The target is the flagellar protein FlgN from Syntrophomonadaceae.

Target sequence: MKNILIENIIHNFEQQRLLCEKMVASAQEQLEILRQAKKAGMPSQVMDIMAERQKLLDDLQVLEVENRALQQQVISELEINEFTLSKLKAKLESEQFANLKEMVNQMGNILKSISEIDDQNQLLMKESLARVNKTKTRVNNQQASKAYNQAKNLK

Starting binder: MKKEEIKKLLKILEKLIDILDKRAEELKKNSSGESKGSYHSYALKKIKEAKEIVKIIRDSDDPKVQVILAYFLVNAAIFIYLFHLGEILN

The predicted pose of the binder on its target:
Amino acid sequence: MKNILIENIIHNFEQQRLLCEKMVASAQEQLEILRQAKKAGMPSQVMDIMAERQKLLDDLQVLEVENRALQQQVISELEINEFTLSKLKAKLESEQFANLKEMVNQMGNILKSISEIDDQNQLLMKESLARVNKTKTRVNNQQASKAYNQAKNLK
Amino acid sequence: MKKEEIKKLLKILEKLIDILDKRAEELKKNSSGESKGSYHSYALKKIKEAKEIVKIIRDSDDPKVQVILAYFLVNAAIFIYLFHLGEILN
């Protein structure tokens, strides 16, 4: 017999996954914009994408809070001390357990994909900041390097 | 975005990082020190990286700080979700 709370948790994760698919798309769009604007700095389009992504996260947080509340009800109902696959395996029908496990893995994989795209976004944004600062510092360092090399060669 | 708004966003990001740090400490106390799930370990790594970026942002007058703060608010939420999923996969 299927546990209704677990079915509600799986459904909630599916709704979260749909939001995460939109987040993958927006993260990739941000990456493409940053790649094309590499020399020109940080385009204002990036701020529009980040606002969209923040709204997706707000919606995701609502679902996550609901999911955790359902998880706490499962802990109480099944008399387990934590919501983990190892504790749930003996308590659930095998098909329902397999469905939950698959959904949790799908959520983890899509979140990891978003984070990997965002690692590249982070690198490009750091390079944009470093180029601005480096331009000012590079002029002064070139002058210092010339003086140092001249002094070194006198030996 | 005004500097006051940037400071508020930075405080929110630091609070999210503190929440994850507290949960990571609680997990270490309740475990025998064995390996966490792959998503949990990944989230902890990303928290460490986010702390380093927060220090850079705090010391910067660069007008692009707003974009970087918005980016890290998104990533902090993702790290929290990865941490929670790692707990479930145990």
């Amino acid at each position: 017999m299927k546990n209704i709370l677990i079915e509600n948790i799986i459904h909630n994760f599916e709704q979260q996954r749909l939001l995460c698919e939109k987040m993958v798309a927006s993260a990739q769009e941000q990456l493409e914009i940053l790649r094309q604007a590499k020399k020109a700095g940080m385009p204002s389009q990036v701020m529009d994408i980040m606002a969209e992504r923040q709204k997706l996260l707000d919606d995701l947080q609502v679902l996550e809070v609901e999911n955790r509340a359902l998880q706490q009800q499962v802990i109480s109902e099944l008399e387990i001390n934590e919501f983990t696959l190892s504790k749930l395996k003996a308590k659930l029908e095998s098909e329902q357990f397999a469905n939950l496990k698959e959904m949790v893995n799908q959520m983890g994989n899509i979140l990891k994909s978003i984070s990997e795209i965002d690692d590249q976004n982070q690198l490009l944004m750091k390079e944009s900041l470093a180029r601005v600062n480096k331009t000012k510092t590079r002029v002064n360092n070139q002058q210092a390097s010339k003086a140092y090399n001249q002094a070194k060669n006198l030996k | 975005m005004k500097k006051e708004e940037i400071k508020k966003l930075l405080k929110i990001l630091e609070k999210l990082i503190d929440i994850l740090d507290k949960r990571a400490e609680e997990l270490k106390k309740n475990s025998s020190g064995e390996s966490k799930g792959s998503y949990h370990s990944y989230a902890l790594k990303k928290i460490k990286e986010a702390k380093e970026i927060v220090k850079i942002i705090r010391d910067s007058d660069d007008p692009k700080v707003q974009v970087i703060l918005a980016y890290f608010l998104v990533n902090a939420a993702i790290f929290i979700y990865l941490f929670h999923l790692g707990e479930i996969l145990n």

Nothing here is measured in a lab: every structure and every effect of a substitution is a computed prediction.

R23N leaves predicted affinity about the same. Arg23, in the binder's first helix, lies near the like-charged Arg68 of the target, while Asn23 has no lasting contact. Relieving that possible repulsion brings no evident gain, so the starting binder remains the template, the best design so far and the one on which new variants are built.

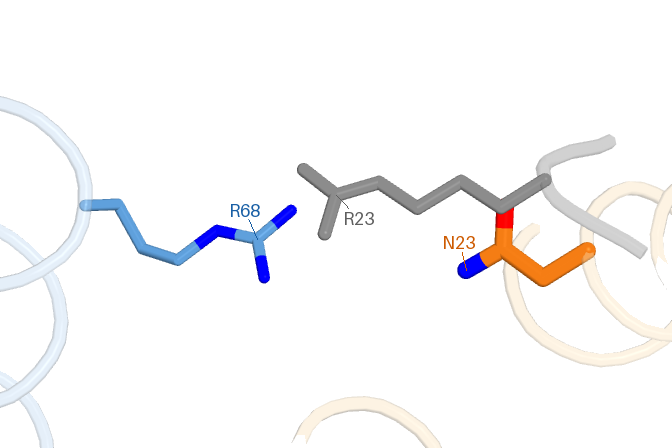
R23N beside target Arg68, with the old side chain in gray, the new one in orange and target residues in blue. Each close-up shows one of several predicted models, with close polar atoms joined by dashes; the text goes by what most predictions agree on, which may be fewer bonds.

Y42W/I68T/L89F underperforms in silico and is dropped. In the template, binder Tyr42 hydrogen-bonds to target Ser115 and Asp119, Ile68 packs against target Leu129, and Leu89 against target Val104. The variant cannot be placed reliably, so its contacts are unknown. Losing the tyrosine hydroxyl or disturbing either aliphatic contact could be responsible.

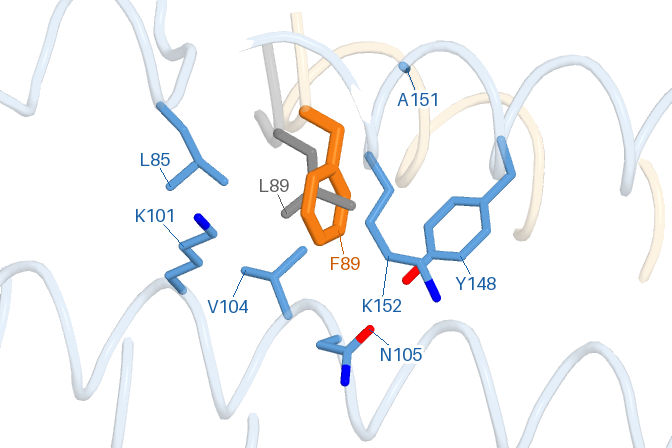
L89F with target Leu85, Lys101, Val104 and Asn105.

L82D/I88A/L89Y is expected to be a much weaker binder and is discarded. The original residues, all in the binder's third helix, cover a hydrophobic stretch of the target: Leu82 meets Leu111, Ile88 meets Phe83 and Val104, and Leu89 also meets Val104. No dependable pose emerges. A carboxylate facing leucine and a shortened side chain at 88 are both plausible costs.

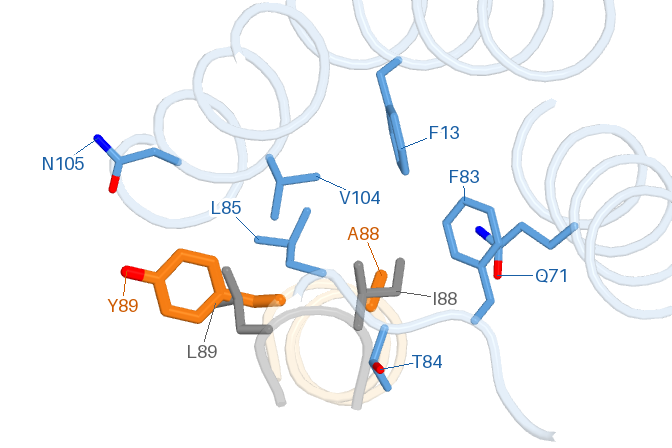
I88A/L89Y with target Phe13, Phe83, Leu85 and Val104.

E87L is predicted to impair binding and is not kept. Binder Glu87 only grazes target Phe83 and Thr84, and the complex with leucine is too uncertain to interpret. The contacts do not explain why so peripheral a residue matters.

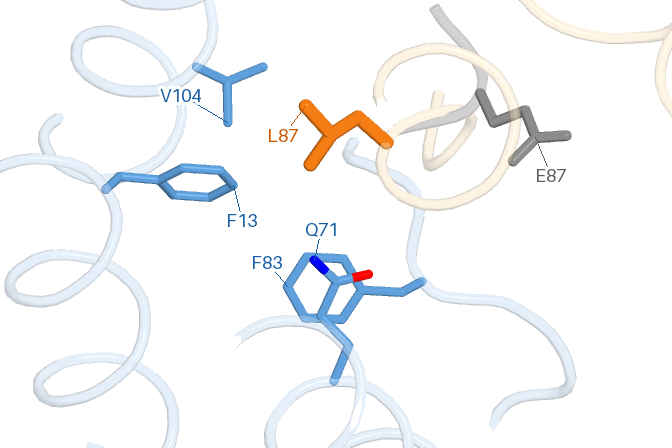
E87L, laid onto the template's pose, with target Phe13, Gln71, Phe83 and Val104.

With D62S/V67S/Y81I, the calculation shows no real change, and the template stays. Binder Ser62 remains at the fringe, and Ser67 touches target Met47 as valine did. Ile81 loses the tyrosine's hydrogen bond to the backbone of target Gln61 but still packs against Leu60, Glu64 and Leu111, suggesting that packing matters more here than that bond.

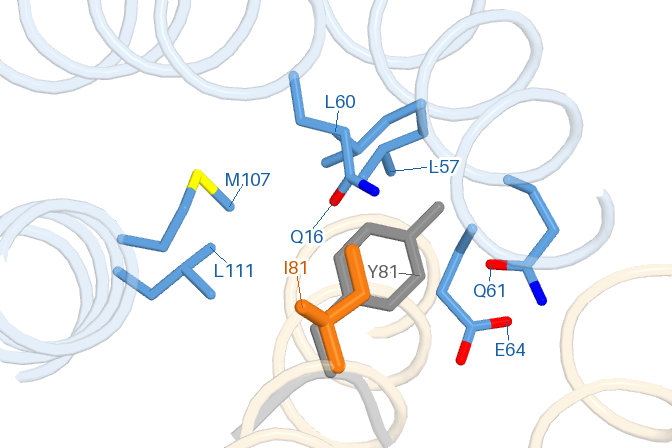
Y81I with target Leu60, Gln61, Glu64 and Leu111.

The calculation strongly disfavors D62V/I88Y/L89H, which is set aside without a trustworthy pose. Binder Asp62 scarcely reaches the target, so suspicion falls on positions 88 and 89. Larger, more polar rings there may fit poorly against target Phe83 and Val104, and could disturb the backbone hydrogen bond between binder Ile88 and target Leu85.

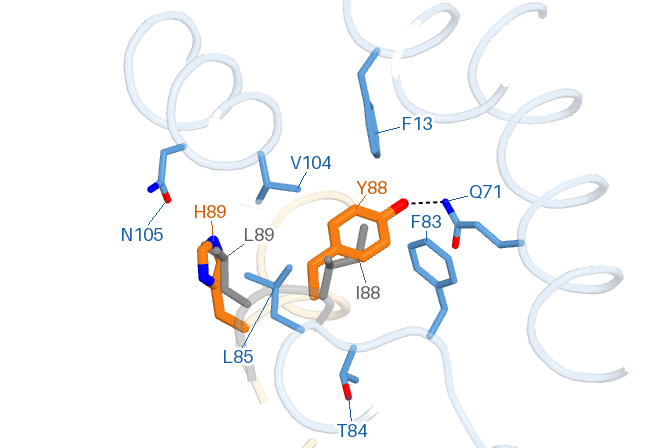
I88Y/L89H with target Phe13, Phe83, Leu85 and Val104.

Q66V/V67F/Y81V performs on a par with the template in silico and is not adopted. Binder Val66 gains contact with target Met47, and Phe67 extends over both Val46 and Met47. The smaller Val81 keeps target Leu60 and Leu111 but gives up Glu64 and Gln61. Gains and losses may cancel, or these sites may simply be permissive.

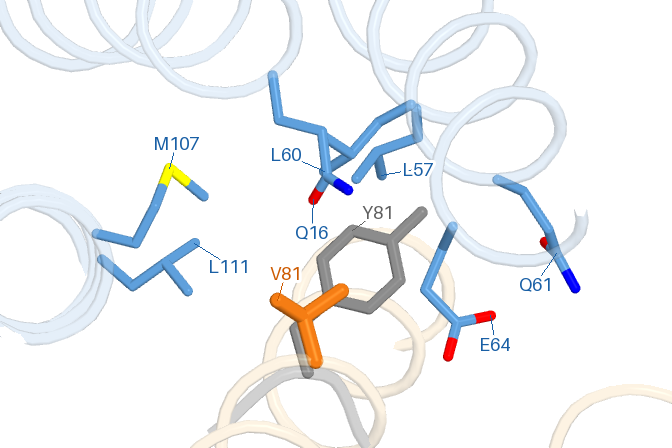
Y81V with target Leu60, Gln61, Glu64 and Leu111.

R23D makes no appreciable difference to predicted affinity, and the template is retained. An acid might be expected to pair with target Arg68, but binder Asp23 finds no steady partner, although the pose shifts. Together with R23N, this suggests that the charge at 23 matters little in this template.

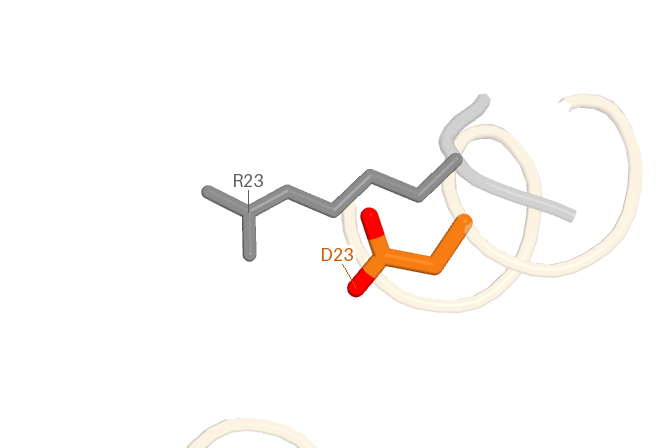
R23D, with the old binder laid onto the new pose and no target residue close enough to be drawn.

Predicted affinity is lower for R23N/V74L/L85Y, which is rejected. Binder Val74 normally sits against target Met50, Arg53 and Leu57, and binder Leu85 against target Phe13 and Met107. The variant's pose is unresolved. Since R23N alone is neutral, crowding by one or both of the larger side chains is the likelier cause.

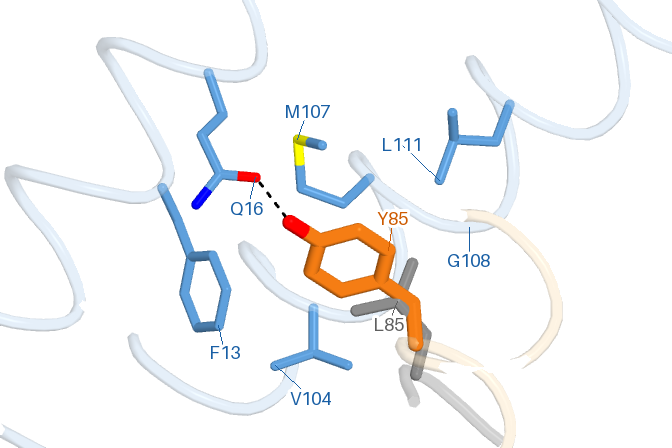
L85Y with target Phe13, Val104, Met107 and Leu111.

Q66N/L82N/L89F is expected to be a weaker binder and goes no further. Binder Gln66 has no stable contact to lose, whereas Leu82 and Leu89 cover target Leu111 and Val104. With no reliable placement, the cause remains an inference, but this variant again combines a polar residue at 82 with a ring at 89.

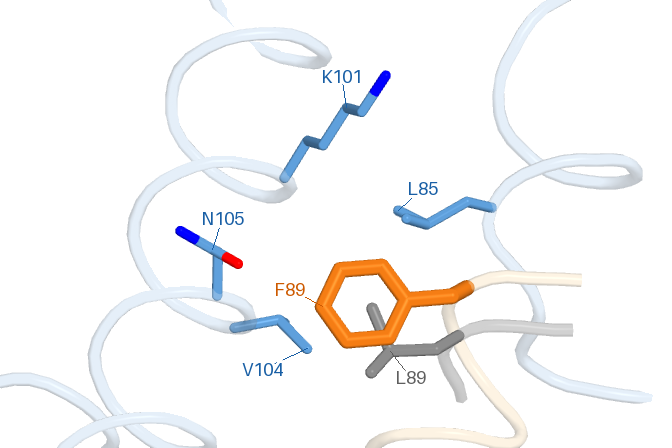
L89F with target Leu85, Lys101, Val104 and Asn105.

I53F/F72Y/I88K is disfavored by the calculation and is not carried forward. In the template, binder Ile53 makes no regular target contact, Phe72 rests on target Gln122, and Ile88 lies against target Phe83 and Val104. A charged lysine seems ill suited to that nonpolar patch, though the uncertain pose leaves all three substitutions under suspicion.

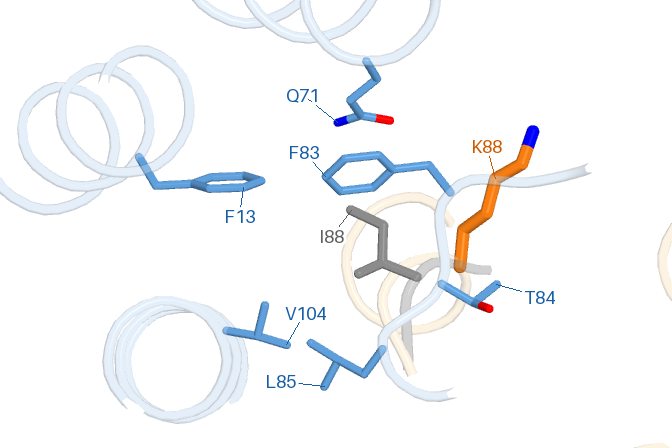
I88K with target Phe13, Phe83, Leu85 and Val104.

D62S/V67Q/L85W underperforms by a wide margin in silico, leaving the template in place. It yields no credible pose. Ser62 has already appeared in a neutral variant, as have both small and large residues at binder position 67, facing target Met47. The leading suspect is therefore tryptophan, which may be too bulky for leucine's place against target Phe13 and Met107.

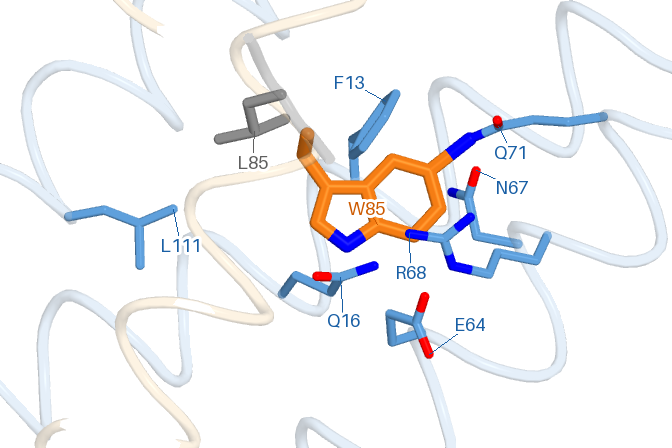
L85W with target Phe13, Gln16, Arg68 and Leu111.

K64A is predicted to leave binding essentially unchanged and is passed over. Binder Lys64 leans on target Met42, while alanine only brushes target Leu129. This contact at the start of the third helix appears dispensable.

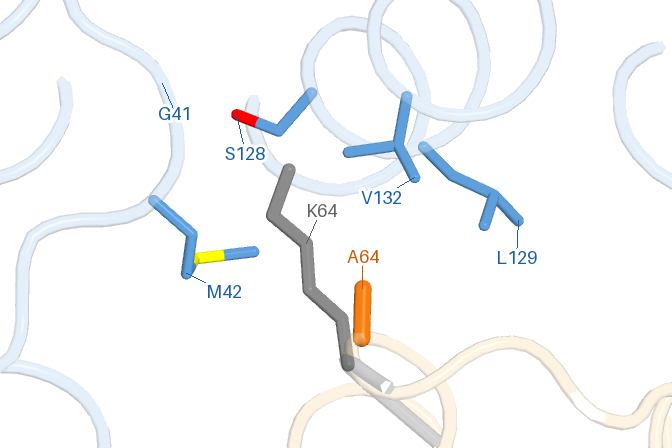
K64A with target Met42, Ser128 and Leu129.

Y71L outperforms the template in silico and takes its place. Binder Tyr71 packs among target Met50, Asp118, Gln122 and Met125 and hydrogen-bonds to the Asp118 backbone. Leucine gives up that bond, keeps those neighbors and adds Asn121.

The pose also shifts. Binder Leu85 reaches target Val104, and Asn90 gains a backbone hydrogen bond with target Leu85, while binder Phe72 and Val74 lose target Gln122 and Met50, respectively. The more compact side chain may let the whole helix settle better.

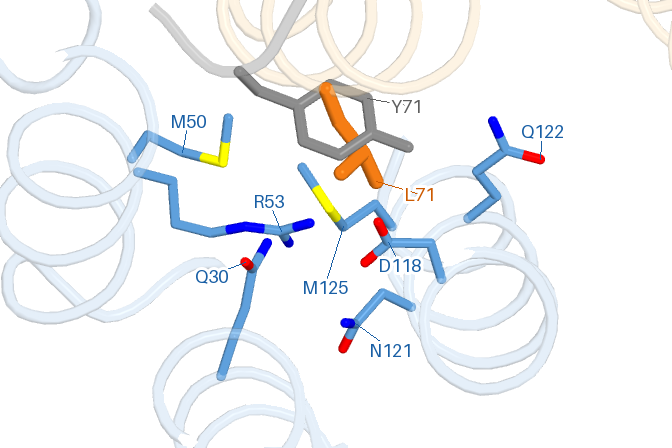
Y71L with target Met50, Asp118, Asn121, Gln122 and Met125.

Y39L/D62S/Y81F is neither favored nor disfavored, so the Y71L template stands. In that template, binder Tyr39 hydrogen-bonds to target Asn105 and Asn109 and packs against Gly108 and Lys112, all of which leucine loses. Ser62 loosens the contact with target Leu129. As the pose moves, Phe81 adds target Leu57 and Gln61 to Leu60, Glu64 and Leu111, possibly offsetting the losses.

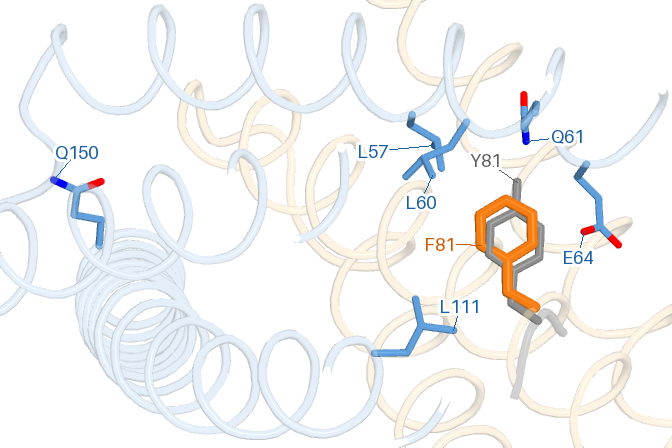
Y81F with target Leu57, Leu60, Gln61, Glu64 and Leu111.

Predicted affinity is much higher for K2T/I56E/V67Q, which becomes the template. Binder position 2 has no steady contact before or after. Ile56, in the second helix, hardly reaches target Lys126, whereas Glu56 forms a salt bridge with it. Gln67 keeps target Met47 and exchanges Met125 for Met42.

In the shifted pose, binder Val65 meets target Leu129, and Asn75 and Tyr81 hydrogen-bond to target Asp118 and Gln16, respectively. Binder Leu71 loses target Met125, and Tyr81 loses target Leu60. The salt bridge is an attractive explanation, but the three substitutions arrive together. The presence of Gln67 here also strengthens the case against Trp85 in the earlier variant.

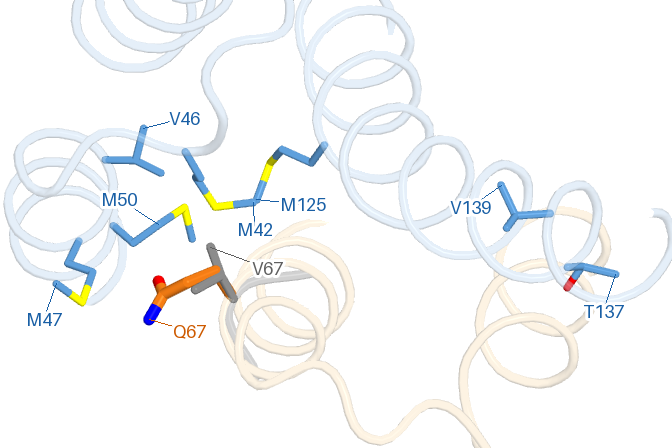
V67Q with target Met42, Val46, Met47 and Met125.

E56D is predicted to impair binding severely, and the template keeps Glu56. Aspartate has the same charge but is one methylene shorter, and the salt bridge to target Lys126 dwindles to a glancing contact. Reach therefore appears to be essential, which supports a major role for Glu56 in the previous gain.

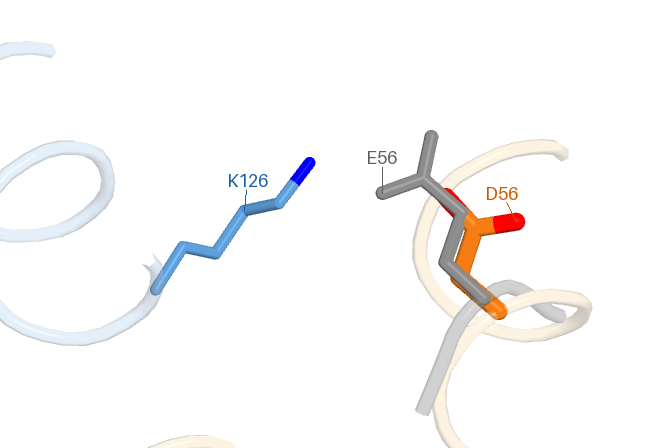
E56D with target Lys126.

The best design overall carries K2T/I56E/V67Q/Y71L. It has a confidently modelled interface and is expected to be a much stronger binder than the start.

Final binder: MTKEEIKKLLKILEKLIDILDKRAEELKKNSSGESKGSYHSYALKKIKEAKEIVKEIRDSDDPKVQQILALFLVNAAIFIYLFHLGEILN

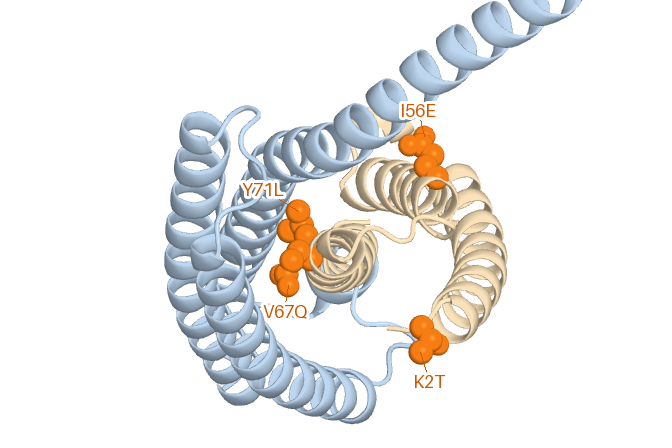
The final complex, with the target in pale blue, the binder in pale orange and side chains that differ from the start as orange spheres.

The predictions favor a binder whose third helix lays aliphatic side chains along FlgN. Leucine at binder position 71 is preferred to tyrosine against target Met50, Asp118, Asn121 and Gln122. Further along, Val74 covers target Leu57, Ile78 and Leu82 cover target Leu111, and Leu85, Ile88 and Leu89 fill the patch formed by target Phe13, Phe83, Val104 and Met107. Every variant with a ring, a polar group or a much smaller side chain at 82, 85, 88 or 89 fares worse, so these changes are best avoided, although none is tested alone.

Around this core, the calculations favor polar partners of the right length. The clearest is glutamate, rather than aspartate, at binder position 56 opposite target Lys126. The final model also pairs binder Lys46 with target Asp119, Tyr42 with target Ser115, and Asn75 with target Asp118, though their individual worth is untested. Binder Glu87 is best not replaced by leucine, despite its slight contact. Positions 23, 62, 64, 67 and 81 appear more forgiving, at least in the templates where they are varied.